The starting design was an antibody Fv set against a type II toxin-antitoxin system RelE/ParE family toxin from Nocardiopsis. All structures and binding effects described here were predicted by computer, not measured.

Target: MYKVDFDDVAKEQLRELPEHLRPPLAALMDLLELQPWSGAPYNRARPDANIRVHSLGEESQCSVIYLIVDHLELVEILRIIWVD

Starting design: VH: QVQLVQSGAEVKKPGSSVKVSCKASGYNLSYSLLNWVRQAPGQGLEWIGQIIPFIGYKNYNAKFQGRVTITVDKSTTTAYMELSSLRSEDTAVYFCAGWYNKKGGPNSYYWGQGTTVTVSS VL: DIQMTQSPSSLSASVGDRVTITCKASQDIHKNLAWYQQKPGKAPKFLIYYGDRRAWGVPDRFSGSGSGTDFTLTISSLQPEDFATYFCQQYRGSTSTFGQGTKLEIK

Here is the predicted structure of the unmutated complex.
Amino acid sequence: MYKVDFDDVAKEQLRELPEHLRPPLAALMDLLELQPWSGAPYNRARPDANIRVHSLGEESQCSVIYLIVDHLELVEILRIIWVD
Amino acid sequence: QVQLVQSGAEVKKPGSSVKVSCKASGYNLSYSLLNWVRQAPGQGLEWIGQIIPFIGYKNYNAKFQGRVTITVDKSTTTAYMELSSLRSEDTAVYFCAGWYNKKGGPNSYYWGQGTTVTVSS
Amino acid sequence: DIQMTQSPSSLSASVGDRVTITCKASQDIHKNLAWYQQKPGKAPKFLIYYGDRRAWGVPDRFSGSGSGTDFTLTISSLQPEDFATYFCQQYRGSTSTFGQGTKLEIK
């Protein structure tokens, strides 16, 4: 299983995350522990790159940008960005 | 204690639709990765798609895109797989399978008992 | 899609034998591979995930190995209940595929 962690910017964003997005984010972290490469490429010109994105919410109101390090079995959440 | 129980066998005509249910007990499907897999008589396993309801995450095998819909009723903890425009080639046993990752507890992939769908004239 | 090819398609062995089954991916899947056991008329049983980790309650005689494209399931000492069909599954990205299966029969 991959270990999921947050960089310092993402930790600050998590502190401000609306309550209704917290359960979906927790579910996403469980997915990332198992299938981190299920996310879309952050840069569509680099489809095999290890920076990935998942969207949360029915209208994709929240984007989670993360880095995969296969060798370390690590996922680092870099940014959590939402629109209210 | 974790259990996935599926709906009973179905006999369908070509061109119709089938909706198979998968009810969870012992854990909450809304937070969990759930897959649908089928097996035609004498054949191997074929992945249909997956869902995590709380994140709005769904993916389908391209072979079934446009004919399959996977949903979860959060209030009843019941998942559904609906396959439309049925053909004789869709005759198979359909399984739901859920990934259960309990912190400090068992990690396992739990399978439903299967639902036989027969498509014939 | 990532194709999964198992070898052999079938295998005959005796109780107590050491058995290996291989699975080859058409492209790099790192360790994102699972193994399943299936007996006739039953749902598959989860054995191994992440290439080499045993699922809950799976006996120690089952072991997985490999990374990248080449993977092996090993049963160190065959028991009567181990005669079944075995499938590998890749779950690298947003889609998944199974190998065609390996039937393990009593000799």
């Amino acid at each position: 299983m991959y270990k999921v962690d947050f960089d310092d910017v993402a930790k600050e964003q998590l502190r401000e995350l609306p309550e209704h997005l917290r359960p979906p984010l927790a579910a996403l972290m469980d997915l990332l522990e198992l299938q981190p490469w299920s996310g879309a490429p952050y840069n569509r010109a680099r489809p095999d790159a290890n920076i990935r994105v998942h969207s949360l919410g029915e209208e994709s109101q929240c984007s989670v940008i993360y880095l995969i390090v296969d060798h370390l079995e690590l996922v680092e959440i870099l940014r959590i960005i939402w629109v209210d | 204690q974790v259990q996935l129980v599926q709906s009973g066998a179905e006999v369908k005509k070509p061109g119709s639709s089938v909706k198979v249910s998968c009810k969870a007990s012992g854990y909450n499907l809304s937070y969990s990765l759930l897959n649908w897999v089928r097996q035609a008589p004498g054949q191997g396993l074929e992945w249909i798609g997956q869902i995590i309801p709380f994140i709005g995450y769904k993916n389908y095998n391209a072979k079934f895109q446009g004919r399959v819909t996977i949903t979860v009723d959060k209030s009843t903890t019941t998942a559904y797989m609906e396959l439309s425009s049925l053909r004789s080639e869709d005759t198979a046993v359909y399984f739901c399978a859920g990934w259960y990752n309990k912190k400090g507890g068992p990690n396992s992939y739990y399978w439903g008992q299967g639902t036989t769908v027969t498509v014939s004239s | 899609d990532i194709q999964m090819t198992q070898s052999p398609s079938s295998l005959s062995a005796s109780v107590g034998d050491r058995v290996t089954i291989t699975c080859k991916a058409s492209q790099d899947i790192h360790k994102n591979l699972a193994w399943y056991q299936q007996k006739p008329g039953k749902a598959p049983k989860f054995l191994i995930y992440y290439g080499d980790r045993r699922a809950w309650g799976v006996p120690d005689r089952f072991s997985g190995s490999g990374s990248g494209t080449d993977f092996t399931l090993t049963i160190s000492s065959l028991q009567p209940e181990d005669f079944a069909t075995y499938f590998c599954q890749q779950y690298r990205g947003s889609t998944s595929t199974f190998g065609q299966g390996t039937k393990l029969e009593i000799k």

Binder residues are marked HC (heavy chain) or LC (light chain) and numbered sequentially along each chain; unmarked residues belong to the target.

CDR-H2 lay against a largely nonpolar helical surface including P23, P24, L28 and L31. In CDR-H3, HC W99 touched M1 and L34, and HC N101 hydrogen-bonded to E33. The light chain covered L34, Q35, W37 and the target's N-terminus, and formed salt bridges with D70 and E73. This design was the first reference, the running best on which each trial was built and against which it was judged.

## Trial 1: LC Y91R + R92K

These CDR-L3 replacements were predicted to diminish binding sharply. LC Y91 had rested on L34 and Q35, while LC R92 touched W37 and paired with D70. The variant could not be placed reliably, so its contacts were unknown, but a charge beside nonpolar L34 may have been costly.

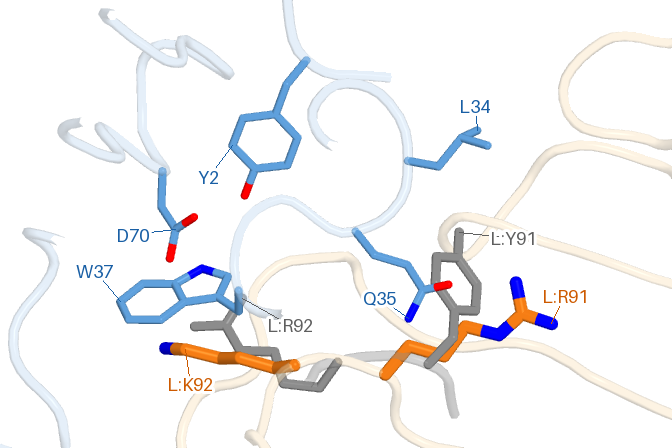
LC Y91R + R92K near target L34, Q35, W37 and D70, with old side chains gray, new ones orange and target residues blue. Only one of the repeated predictions is pictured each time, with dashes for its possible hydrogen bonds; the text goes by what most predictions agree on, which may be fewer bonds.

## Trial 2: HC L33T + LC Y91T

Threonines in CDR-H1 and CDR-L3 greatly diminished predicted binding. HC L33 had grazed L34 and Q35, the residues that LC Y91 covered. No dependable complex emerged; possibly two smaller, polar side chains left this patch poorly filled.

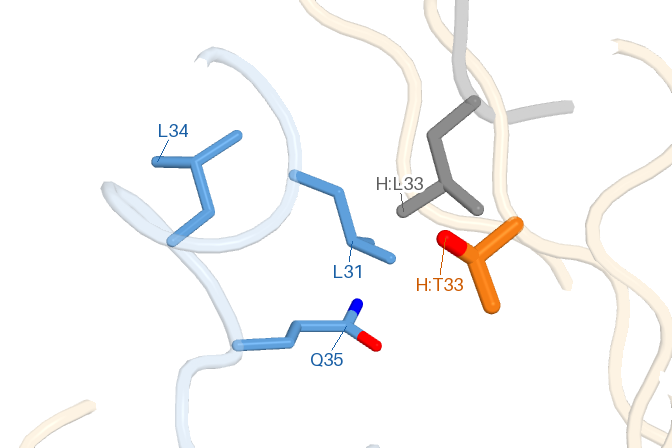
HC L33T near target L31, L34 and Q35.

## Trial 3: LC R53S + Y91K

Binding was predicted to diminish steeply with this pair. LC R53, in CDR-L2, had formed a salt bridge with E73, which serine cannot do. The binding geometry was again uncertain. All three variants lacking LC Y91 fared badly, suggesting that its ring mattered, although it was never replaced alone.

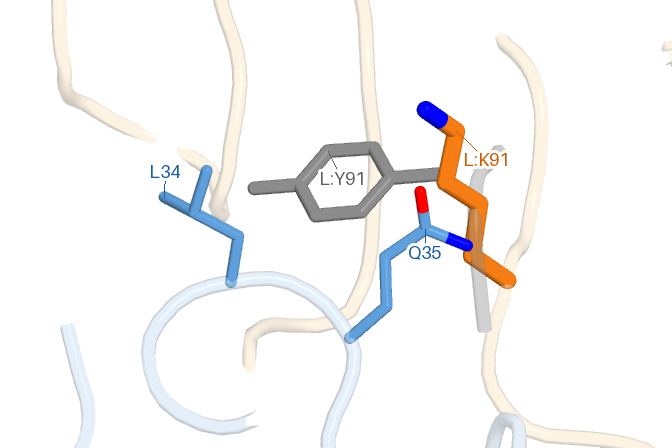
LC Y91K near target L34 and Q35.

## Trial 4: HC I55L + LC R53T

Predicted binding was about unchanged, and the reference stayed. In CDR-H2, HC L55 kept L28 and L56 but lost P24. LC T53 gave up the salt bridge to E73, while LC K31 formed one, perhaps compensating.

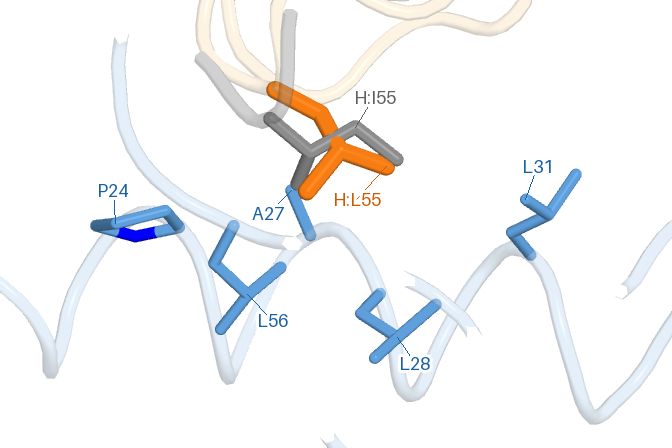
HC I55L near target P24, L28 and L56.

## Trial 5: LC N32V + R53K

Together these were predicted to diminish binding severely. LC N32, in CDR-L1, had only brushed Y2 and L34, and lysine preserved the charge with which LC R53 met E73. The old contacts did not explain the loss, and no trustworthy model supplied new ones.

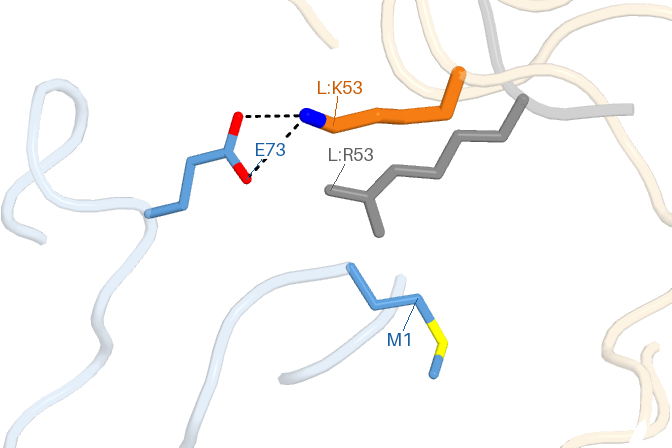
LC R53K near target M1 and E73.

## Trial 6: HC I52F + N101R

This pair was predicted to boost binding and was carried into a new reference. In CDR-H2, HC F52 reached A27 as well as L31. In CDR-H3, HC R101 turned a hydrogen bond with E33 into a salt bridge, and elsewhere LC K31 paired with E73. Broader nonpolar coverage and better charge matching could each have helped.

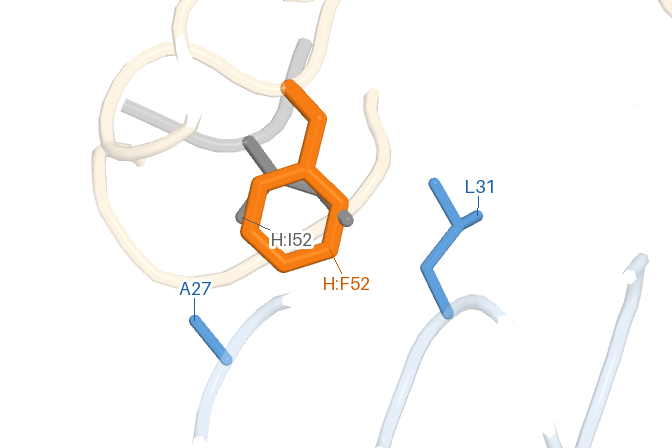
HC I52F near target A27 and L31.

## Trial 7: HC F52I + LC G93N

These replacements diminished predicted binding and were dropped. Back as isoleucine, HC position 52 held L31 but lost A27. In CDR-L3, LC N93 made the same backbone hydrogen bond to Q35 as glycine had, so the missing ring seemed the likelier cause.

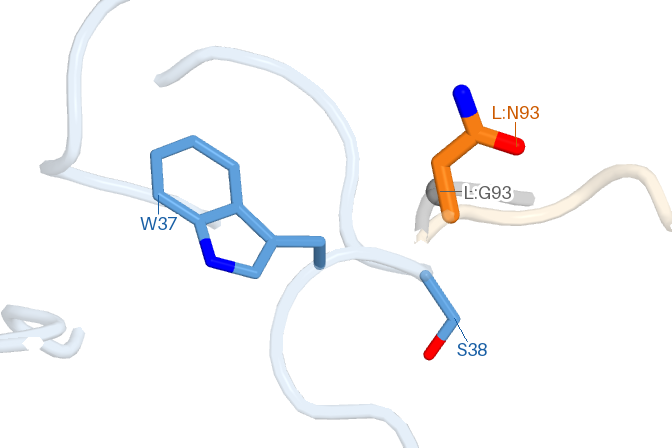
LC G93N near target W37 and S38.

## Trial 8: HC F54A + Y57F

A boost in binding was predicted for these CDR-H2 replacements, and both joined the reference. HC F54 had leaned on P23 and P24, whereas alanine only skimmed P24 and A27. HC F57, lacking tyrosine's hydroxyl, kept H54 and added S38.

Nearby, HC Y31 gained A27 and HC I55 traded A27 for H54, while LC R53 lost its salt bridge. Removing bulk may have let the loop settle differently on the target.

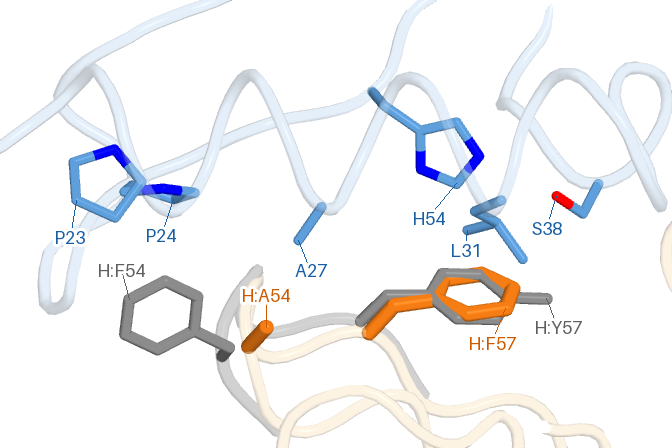
HC F54A + Y57F near target P23, P24, A27, S38 and H54.

## Trial 9: HC N107D + LC S96F

The combination was predicted to boost binding, making this variant the reference. In CDR-L3, LC S96 had lacked a lasting contact, but phenylalanine lay against Q35. HC position 107, in CDR-H3, grazed M1 before and after.

HC L33 also gained Q35, and HC W99 and HC R101 closed on D30. This added packing plausibly outweighed the loss of light-chain polar bonds to Q35, D70 and E73, though neither replacement was tested separately.

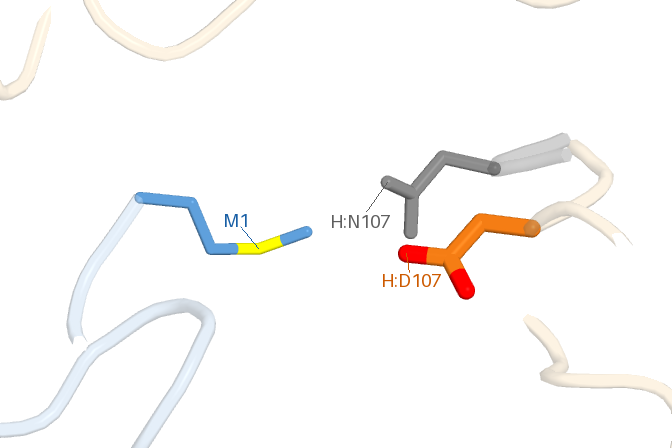
HC N107D near target M1.

## Trial 10: HC F57T + LC N32T

These two threonines were predicted to diminish binding greatly. HC T57 scarcely reached H54 and no longer covered S38, while LC T32 lost asparagine's hydrogen bond to Y2. The salt bridge from HC R101 to D30 also disappeared. Threonine may have been too short at either site.

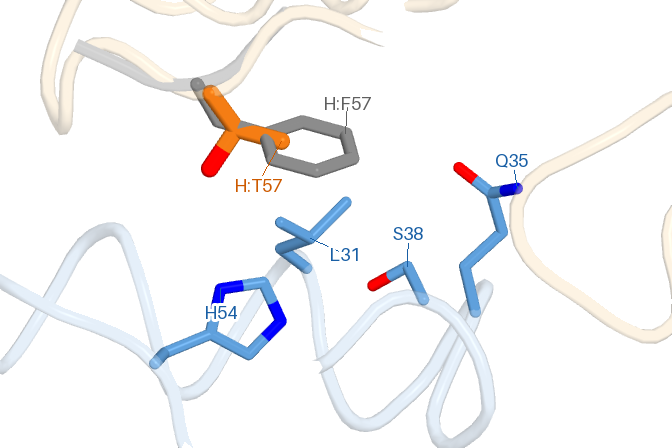
HC F57T near target S38 and H54.

## Trial 11: HC L34I + LC H30N

Modelled binding held about level, so neither replacement was kept. HC position 34, in CDR-H1, made no stable contact in either form. In CDR-L1, LC N30 touched and hydrogen-bonded to D70, much as histidine had, and also bonded to Y2. Either polar side chain apparently served.

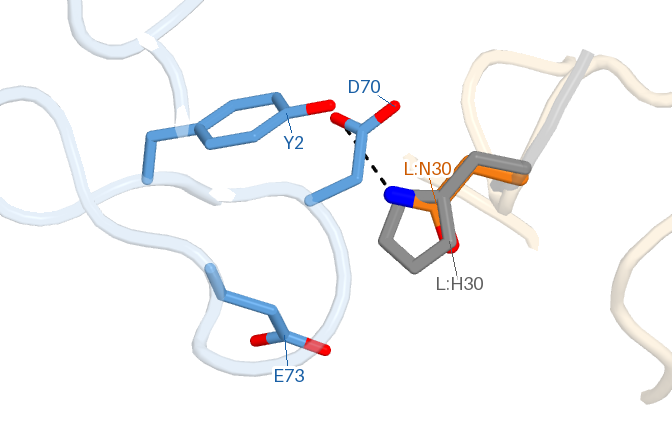
LC H30N near target Y2, D70 and E73.

## Trial 12: LC N32M + G93S

This pair left predicted binding essentially unchanged, and the reference stood. LC M32 exchanged the hydrogen bond to Y2 for packing against Y2, P36 and W37, perhaps an even trade. At LC position 93, neither glycine nor serine now engaged the target consistently.

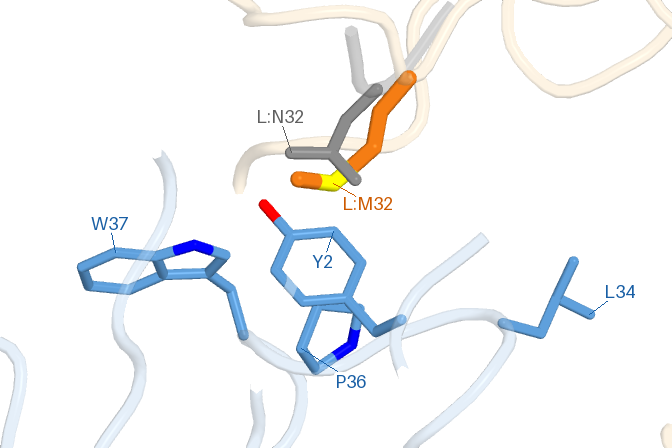
LC N32M near target Y2, P36 and W37.

## Trial 13: HC I55Y + W99I

Binding was predicted to diminish. HC Y55 kept P24, L28 and L56, added A27 and L31, and hydrogen-bonded to H54. However, HC I99 only brushed L34, where tryptophan had covered both D30 and L34. Losing that broad ring may have cost more than the tyrosine offered.

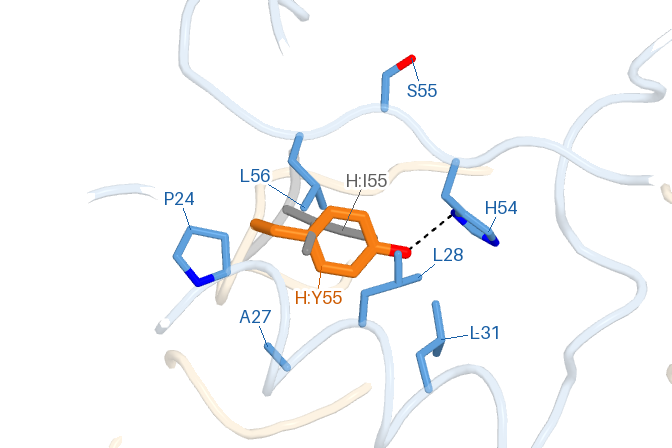
HC I55Y near target P24, A27, L28, L31, H54 and L56.

## Trial 14: HC L29I + LC T95P

No clear change in binding was predicted, and the reference was retained. Neither position, in CDR-H1 and CDR-L3 respectively, held a persistent contact before or after. The contact shifts elsewhere apparently had little net effect.

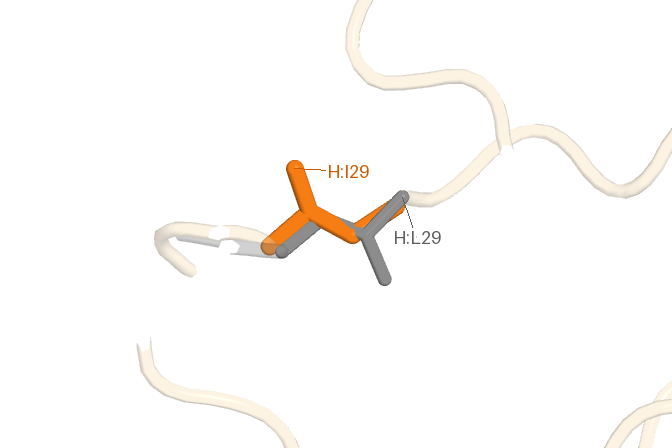
HC L29I, with no target residue close enough to be drawn.

## Trial 15: HC F52S + I55T

These CDR-H2 replacements were predicted to diminish binding. HC S52 let go of A27 and L31. HC T55 kept L28 and L56 and gained A27, but lost P24 and H54. Small hydroxyl-bearing side chains probably shielded this leucine-rich surface from water less well.

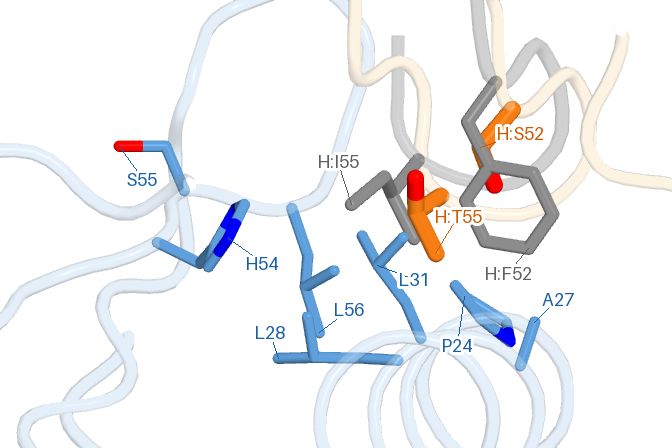
HC F52S + I55T near target P24, A27, L28, L31, H54 and L56.

## Trial 16: HC F52I + LC R92W

Predicted binding diminished sharply. HC I52 again lost A27, while LC W92 lay against W37 as arginine had. Elsewhere, HC W99 lost D30 and LC H30 lost its bond to the D70 backbone. The drop exceeded that in trial 7, hinting that tryptophan added a penalty, although the references differed.

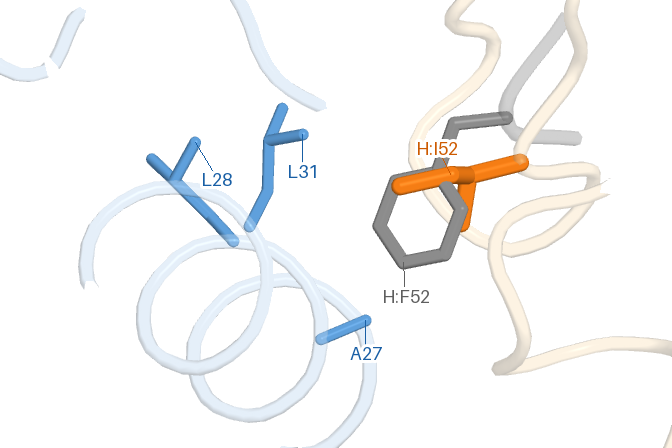
HC F52I near target A27, L28 and L31.

## The resulting design

The best design came from trial 9. It carried HC I52F + F54A + Y57F + N101R + N107D and LC S96F, which together were predicted to boost binding greatly over the start, with a confidently modelled interface.

Final design: VH: QVQLVQSGAEVKKPGSSVKVSCKASGYNLSYSLLNWVRQAPGQGLEWIGQIFPAIGFKNYNAKFQGRVTITVDKSTTTAYMELSSLRSEDTAVYFCAGWYRKKGGPDSYYWGQGTTVTVSS VL: DIQMTQSPSSLSASVGDRVTITCKASQDIHKNLAWYQQKPGKAPKFLIYYGDRRAWGVPDRFSGSGSGTDFTLTISSLQPEDFATYFCQQYRGSTFTFGQGTKLEIK

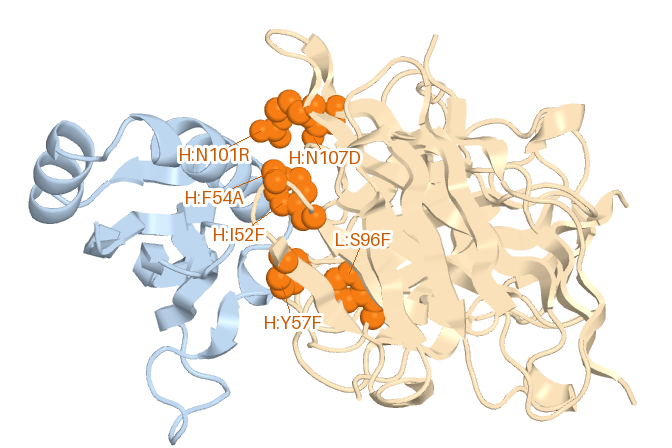
The whole final complex, with the target pale blue, the binder pale orange and side chains that differ from the start as orange spheres.

## What this target wants

The predictions favored nonpolar coverage of the target's helical face and neighboring strand: phenylalanine at HC 52 over A27 and L31, isoleucine or leucine at HC 55 against L28 and L56, and phenylalanine at HC 57 by S38 and H54. HC 54 could be small. They also favored tryptophan at HC 99 over D30 and L34, arginine at HC 101 facing acidic D30 and E33, and aromatic rings at LC 91 and LC 96 near Q35. Because replacements came in pairs, these individual preferences remained inferences.

The light-chain edge was more tolerant in places: LC 30 accepted histidine or asparagine, LC 32 accepted asparagine or methionine, and the original salt bridges to D70 and E73 were absent from the best design. The predictions argued against shrinking the rings at HC 52, HC 57 or HC 99, putting threonine or a positive charge at LC 91, placing short branched side chains at LC 32, or replacing LC R92 with lysine or tryptophan.